# A nanobody against an InsJ-like helix-turn-helix protein

## The starting design

Our starting design is a nanobody that sets all three CDR loops against a largely helical patch of its target, an insertion element IS150 InsJ-like helix-turn-helix domain-containing protein from Bacillota.

The target: MDIGRTTTFDERVSVVEDCIANDHNYAVMAKKHKVSYQQVYTWVKKYEKNGVEALKDHRGRTKPVEEMSELEKLRYENRMLKAEKLQQQMEIDFLKKSKR

The starting nanobody: QVQLVESGGGLVRPGGSLRLSCAASGSVSFIAIMGWYRQAPGKQRELVARIVGQHKIQYADSVKGRFTISRDNAKNAVYLQMNSLKPEDTAVYYCNAKPAGTGGEEYWGQGTQVTVSS

Predicted structure:
């Protein structure tokens, strides 16, 4: 459920800038930086709304699923499933090329 | 509404330097991406350099090592230091600013002419 990790301010800034530079690809950034999809998504949205100061004093917590509305839960799950699908497809493609 | 104002263009000999400046004015929402594009006669507009936040920088291969982008987030300003200029750098240079996120408005300056001629 909560798969995020504790992060520093500098890490959150780096992840956000990287994510925006890569066309808001939250799933890829989550995997690259070894953080949760929800962490990346939340940090980017806070940054876009209130700037870099919105990332300060954050302990890397993600919003617990219990606090989400039903619609938020479905959207979150959809994003997670799409990210897992892409990750799995990338692994399959890699293994196929390695075997030839 | 945001307006972008470029300055610093001009005529310079090969090997010379210019510094372009661009400042955003007007209603200021947070602008996450600022950058520079250029368009030579008969060519399509191409990315020269852009900066996301304060640290994530991307350059066109043709200008790496010669051009340096920077920004002043307090002023919503972006700068392009252009060194070792070549005739092929001749173009109109456009400032670009994008609020972060999907659906944000994209803003362009009117452009400033840079001419590198022997």
């Amino acid at each position: 459920m909560d798969i995020g990790r504790t992060t520093t301010f500098d890490e959150r800034v780096s992840v956000v800038e990287d994510c925006i530079a890569n066309d808001h690809n939250y799933a890829v950034m989550a995997k690259k930086h070894k953080v949760s999809y929800q962490q990346v998504y939340t940090w980017v949205k806070k940054y876009e709304k209130n700037g870099v100061e919105a990332l300060k004093d954050h302990r890397g917590r993600t919003k617990p699923v219990e606090e989400m509305s039903e619609l938020e839960k479905l959207r979150y799950e959809n994003r997670m499933l799409k990210a897992e699908k892409l990750q799995q497809q990338m692994e399959i493609d890699f293994l196929k090329k390695s075997k030839r | 509404q945001v307006q972008l104002v470029e300055s610093g263009g001009g005529l310079v000999r090969p090997g010379g330097s210019l510094r372009l400046s661009c400042a955003a004015s007007g209603s200021v929402s947070f602008i996450a991406i600022m950058g520079w594009y250029r368009q030579a006669p008969g060519k399509q507009r191409e990315l020269v350099a852009r900066i996301v936040g304060q640290h994530k920088i991307q350059y066109a291969d043709s200008v790496k090592g010669r051009f340096t982008i920077s920004r002043d987030n307090a002023k919503n300003a972006v700068y392009l230091q252009m060194n070792s200029l070549k005739p092929e750098d001749t173009a109109v240079y456009y400032c670009n600013a994008k609020p972060a996120g999907t659906g944000g408005e994209e803003y362009w300056g009117q452009g400033t002419q840079v001419t590198v001629s022997s």

We number each chain sequentially, without an antibody scheme. Every structure and outcome here is computed, and nothing has been measured.

In CDR1, F30 rests on target Y47 and G51, and I33 on target I20. CDR2 follows a target helix: V52 covers E17, I20 and A21, R50 hydrogen-bonds to the A21 backbone, and the backbone of Q54, H55 and K56 bonds to E17. In CDR3, A100 touches target E48, while the G101 backbone bonds to target H24 and E48.

Each round changes the parent sequence, meaning the best design so far. Substitutions always refer to the nanobody.

## K56Y + Q58L

Placed in the parent sequence, K56Y + Q58L shifts predicted binding unfavorably. In CDR2, K56 forms a salt bridge with target D18, while Q58 only grazes target A21. Tyrosine gives up the charge and leucine a polar amide. The variant has no reliable pose, so we cannot read its new contacts, and the parent stays.

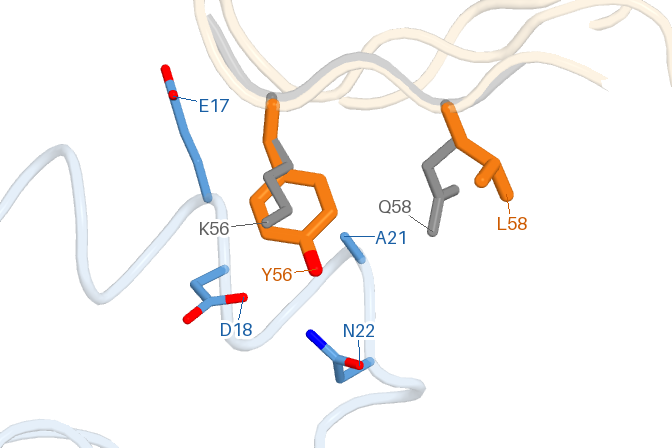
K56Y + Q58L overlaid on the parent pose near target E17, D18, A21 and N22, with old side chains gray, new ones orange and target residues blue. In every panel, a dashed line is a polar contact in that particular model; only those that persist from model to model count as bonds in the text.

## G53V + A100R

In the G53V + A100R variant, predicted recognition of the target is poorer. G53 of CDR2 lies lightly against target E17 and Y47, and A100 against E48. Arginine might seem a natural partner for that glutamate, but both substitutions add bulk, and no convincing complex emerges.

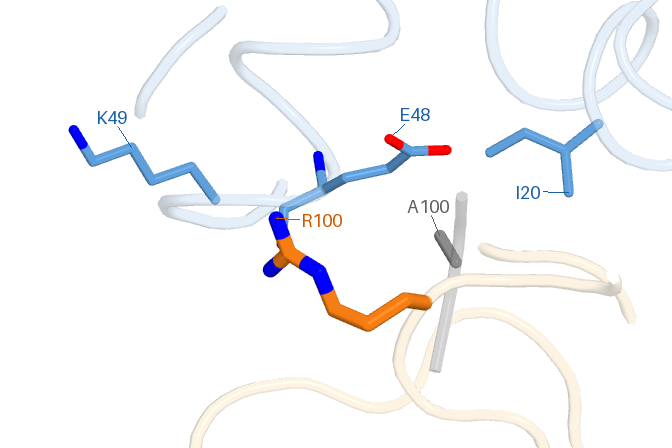
A100R overlaid on the parent pose near target I20, E48 and K49.

## A32I + A100T

As a result of A32I + A100T, predicted affinity is gained. In CDR1, A32 only brushes target Y47, whereas isoleucine reaches I20, Y47 and E48. T100 has less contact with E48 than alanine did. The larger hydrophobic contact at 32 is a plausible explanation, although the substitutions are not tested separately. We carry both forward.

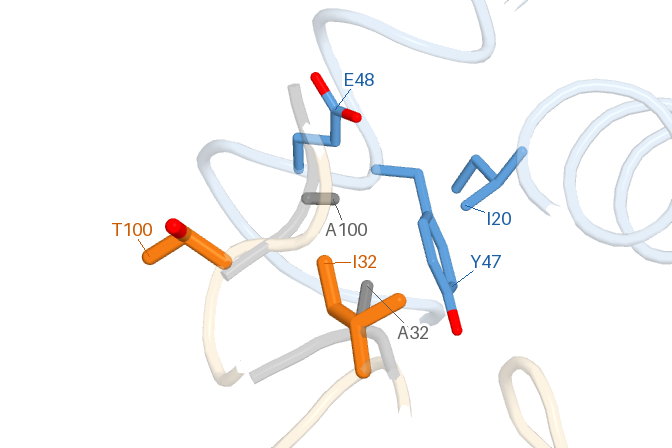
A32I + A100T beside target I20, Y47 and E48.

## R50F + K56F + G101Q

Introducing R50F + K56F + G101Q shifts modelled binding sharply for the worse. The phenylalanines remove two positive charges, along with the side-chain bonds to the target's A21 backbone and D18. G101 has no stable contact in this parent. Without a dependable pose, we cannot apportion the loss.

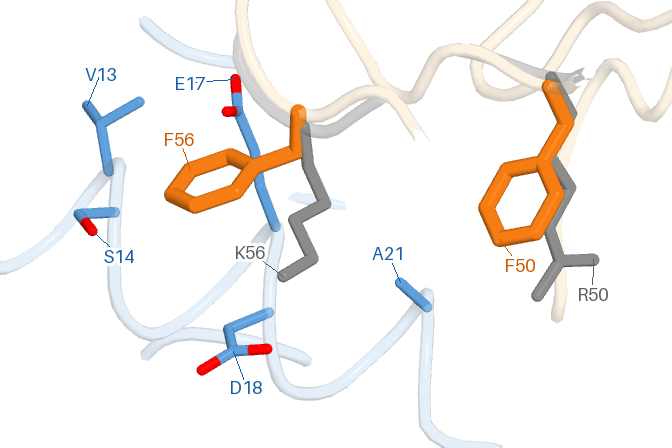
R50F and K56F overlaid on the parent pose near target E17, D18 and A21.

## I32R + R50K + T102V

With I32R + R50K + T102V, predicted recognition is much poorer, and the placement is uncertain. Arginine puts a charge where I32 meets hydrophobic surface. Lysine shortens the side chain reaching target A21, and valine lacks the hydroxyl of T102, a CDR3 residue that hydrogen-bonds to target H24 and E48.

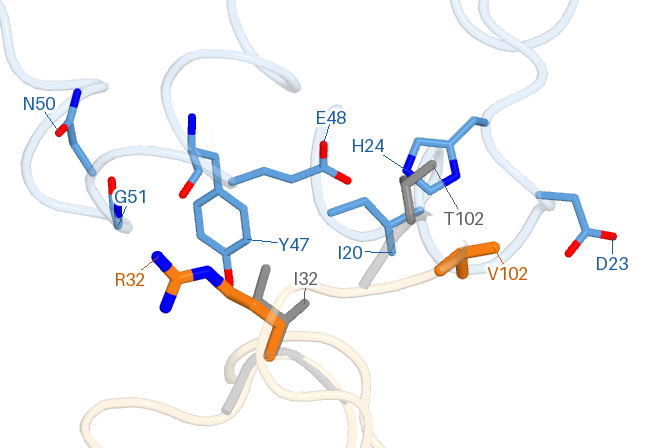
I32R and T102V overlaid on the parent pose near target I20, H24, Y47 and E48.

## I32L + V52F + Q54N

I32L + V52F + Q54N costs a great deal of predicted affinity and leaves no settled pose. Leucine moves the branch point at 32, and asparagine shortens a residue that bonds to target E17 through its backbone. Phenylalanine is much larger than the nanobody's V52 and may crowd target E17, I20 and A21.

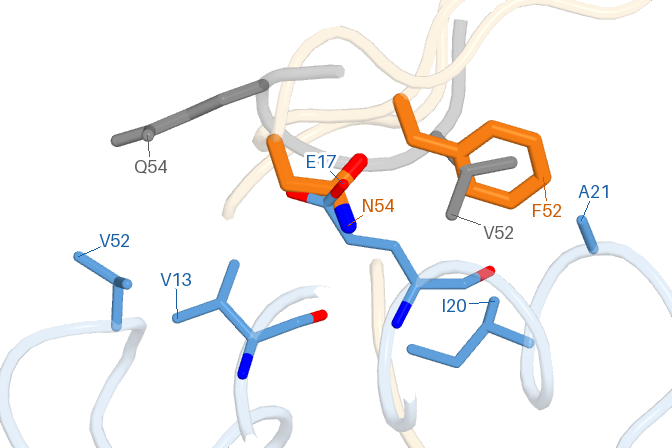
V52F and Q54N overlaid on the parent pose near target E17, I20 and A21.

## H55K + K56F + G101Q

Placed in the parent sequence, H55K + K56F + G101Q shifts predicted binding favorably, and the nanobody repositions. K55 keeps the backbone bond to target E17, adding a salt bridge to D10 and contact with V13. F56 still covers target E17, D18 and A21. It gives up the D18 salt bridge but escapes possible repulsion from target K32. Q101 gains a hydrogen bond to the target's E48 backbone.

We have seen K56F + G101Q lose alongside R50F, so their companion matters. This trio becomes the parent.

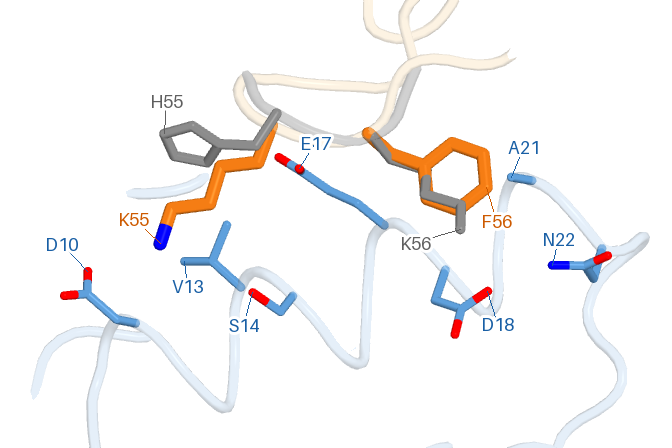
H55K and K56F near target D10, V13, E17 and D18, with the previous nanobody overlaid on the new pose.

## R50T + T102Y

In the R50T + T102Y variant, computed recognition is far poorer. R50 now both touches target A21 and bonds to its backbone, and threonine is probably too short to do either. Tyrosine adds a large ring where T102 no longer has a lasting contact. Neither can be placed with confidence.

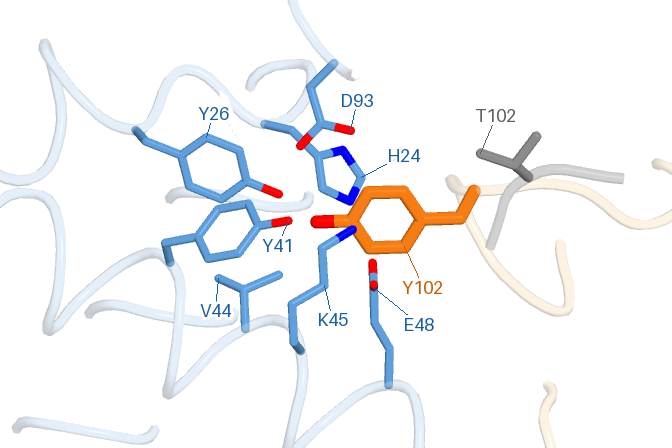
T102Y overlaid on the parent pose near target H24, Y26, K45 and E48.

## G53L + K55G

As a result of G53L + K55G, much predicted affinity is lost, along with a clear pose. Glycine at 55 can neither pair with target D10 nor cover V13. Leucine at 53 adds bulk near target E17 and Y47, where the loop may need glycine's flexibility.

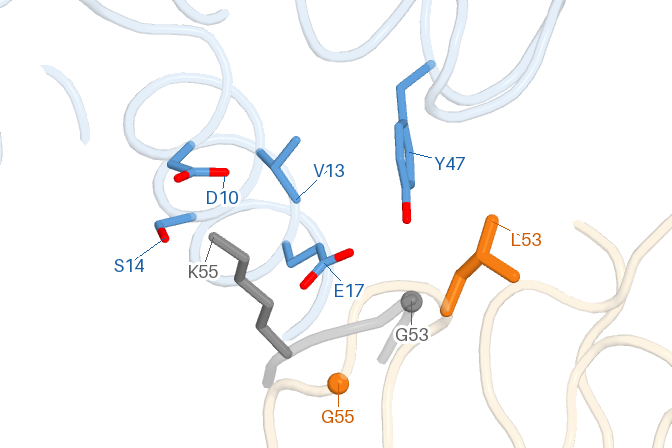
G53L + K55G overlaid on the parent pose near target D10, V13, E17 and Y47.

## R50K + T100V

Adding R50K + T100V moves modelled binding strongly in the unfavorable direction. In this parent, T100 touches target I20 and hydrogen-bonds to E48. Valine keeps the shape without the hydroxyl, and lysine keeps the charge of R50 without its guanidinium group. Even these conservative swaps leave the pose uncertain.

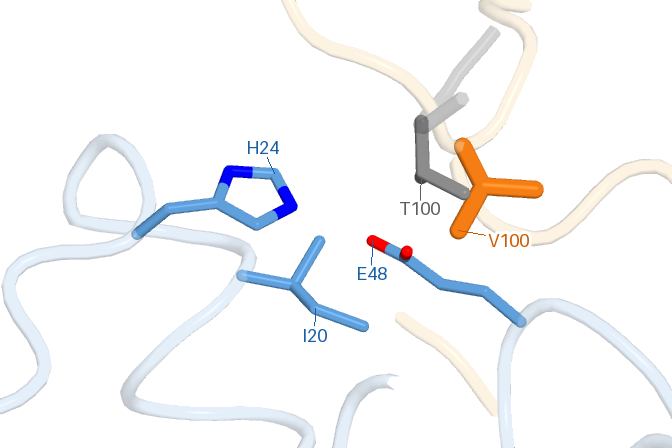
T100V beside target I20, H24 and E48.

## I32L + Q101L

With I32L + Q101L, predicted recognition is much weaker, and no trustworthy arrangement appears. Leucine at 101 cannot make glutamine's side-chain bond to the target's E48 backbone. At 32 it keeps the hydrophobicity but may fit target I20 and Y47 differently.

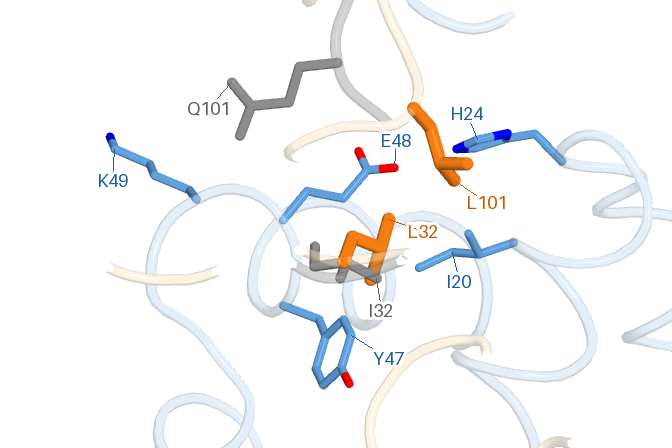
I32L + Q101L overlaid on the parent pose near target I20, Y47 and E48.

## G53A + K55R

G53A + K55R brings a large loss of expected affinity, with the docking unresolved. Arginine could in principle still pair with target D10, and alanine adds only a methyl group near E17. The contacts do not explain so large a drop, though a loop shape that needs glycine might.

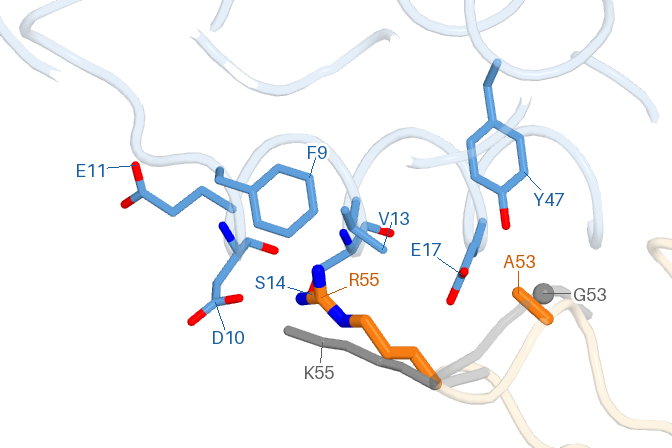
G53A + K55R overlaid on the parent pose near target D10, V13, E17 and Y47.

## I32Y + V52L

Placed in the parent sequence, I32Y + V52L shifts predicted binding very unfavorably. Both original residues are beta-branched and touch target I20, and both replacements are longer. We get no reliable pose, so crowding around I20 remains an inference.

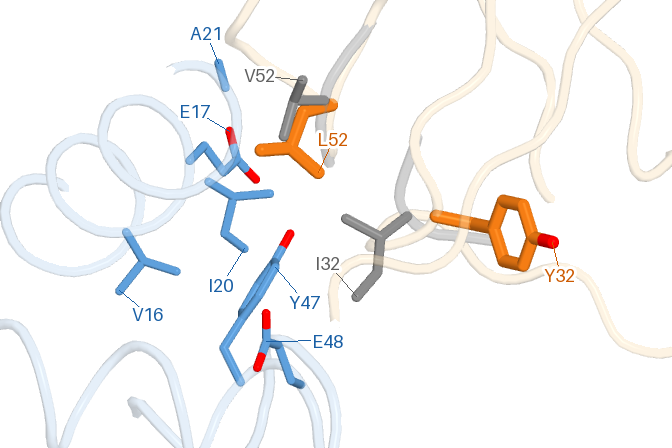
I32Y + V52L overlaid on the parent pose near target E17, I20, A21 and Y47.

## G53N + T100G

In the G53N + T100G variant, modelled recognition is far poorer and the complex is ill defined. Glycine removes the side chain that meets target I20 and E48, while asparagine takes away the backbone freedom of G53. Either could contribute.

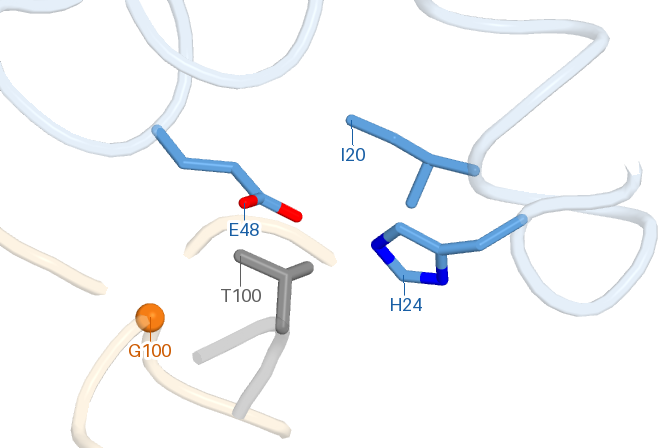
T100G overlaid on the parent pose near target I20, H24 and E48.

## R50F + P99L

As a result of R50F + P99L, predicted affinity is gained, and the pose shifts. F50 gives up the hydrogen bond but still lies against target A21, a small nonpolar residue that suits a ring. Neither proline nor leucine at 99 makes a stable contact, so any effect there may come through the shape of CDR3.

Elsewhere, F30 gains contact with target G51 and V52, and F56 with target S14, while Q54 and K55 lose their backbone bonds to target E17. R50F belonged to a losing combination earlier, so context again seems to matter. We carry both substitutions forward.

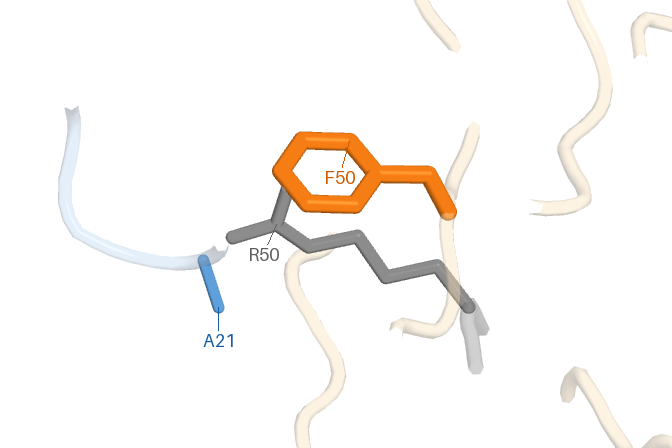
R50F beside target A21.

## I32Q + F56Q

Introducing I32Q + F56Q shifts computed binding markedly for the worse. I32 now rests on target Y47 and E48, and F56 on S14, E17 and D18. Two flexible amides probably replace that nonpolar contact poorly, and no firm pose results.

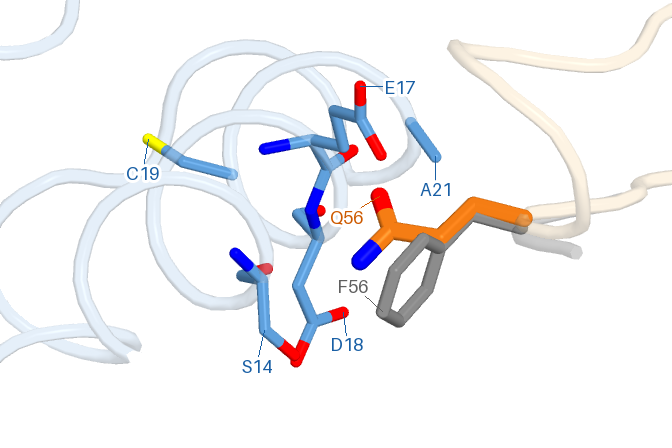
F56Q overlaid on the parent pose near target S14, E17 and D18.

## K55Y + T100Q

With K55Y + T100Q, predicted recognition is much poorer, and the placement is doubtful. K55 now only skims target S14, so we cannot blame a lost salt bridge. T100 sits against target E48, K49 and N50, where the longer glutamine may not fit.

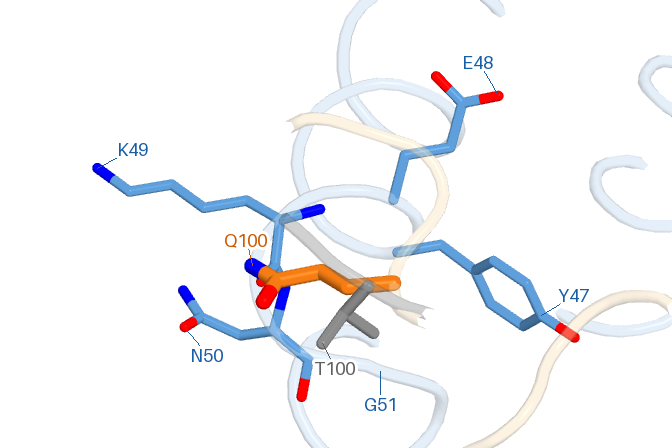
T100Q overlaid on the parent pose near target E48, K49 and N50.

## F30P + G53Y

F30P + G53Y gives up much of the expected affinity and yields no credible pose. Proline removes the ring covering target Y47, G51 and V52 and constrains CDR1. Tyrosine puts a bulky group where glycine just reaches target E17.

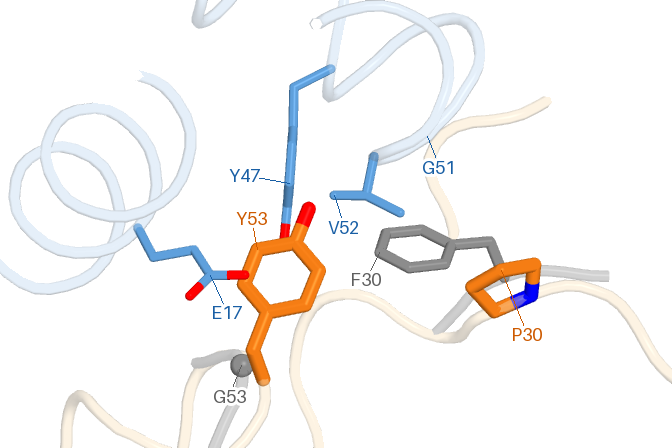
F30P + G53Y overlaid on the parent pose near target E17, Y47, G51 and V52.

## I32A + F56L

Placed in the parent sequence, I32A + F56L shifts predicted binding very unfavorably, again without a dependable pose. Both substitutions stay nonpolar but shrink, probably covering less of target Y47 and E48 on one side and S14, E17 and D18 on the other.

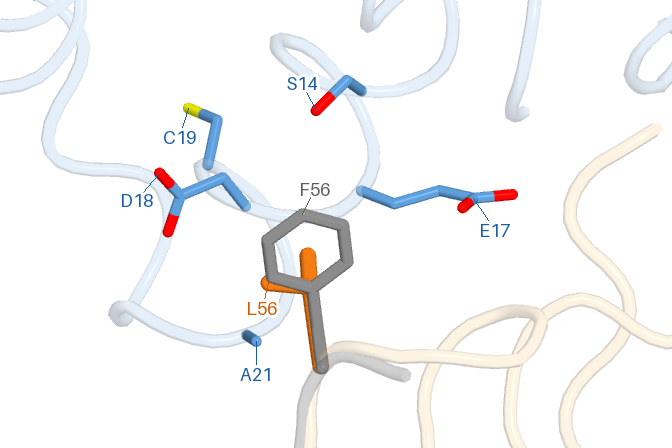
F56L overlaid on the parent pose near target S14, E17 and D18.

## What this target wants

The best design carries A32I + R50F + H55K + K56F + P99L + A100T + G101Q. Its predicted binding is far better than the starting design's, with moderate confidence in the interface.

The final nanobody: QVQLVESGGGLVRPGGSLRLSCAASGSVSFIIIMGWYRQAPGKQRELVAFIVGQKFIQYADSVKGRFTISRDNAKNAVYLQMNSLKPEDTAVYYCNAKLTQTGGEEYWGQGTQVTVSS

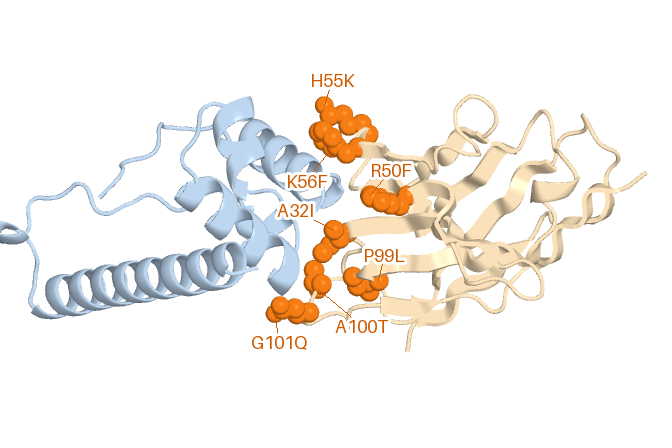
The final complex, with the target pale blue, the nanobody pale orange and side chains that differ from the start as orange spheres.

The predictions favor well-fitted hydrophobic side chains across two neighboring stretches of the target. In CDR1, F30 and I32 cover target Y47, and I33 meets I20. In CDR2, the compact V52 sits on target E17, I20 and A21, flanked by phenylalanines at 50, against A21, and at 56, against S14, E17 and D18.

At the edges, they favor neutral polar residues. Q58 hydrogen-bonds to target N22 and the A21 backbone. T100 and Q101 lie along target E48 and K49, with the Q101 backbone bonding to E48, and T102 bonds to the K49 backbone. K55 and L99 come with improvements but have no clear final contact role.

Since substitutions always come in combination, the cautions are tentative. The predictions favor keeping glycine at 53, where every variant with a replacement loses. They also argue against enlarging the nanobody's V52, exchanging I32 even for leucine, replacing T100, or trading F56 for a smaller side chain.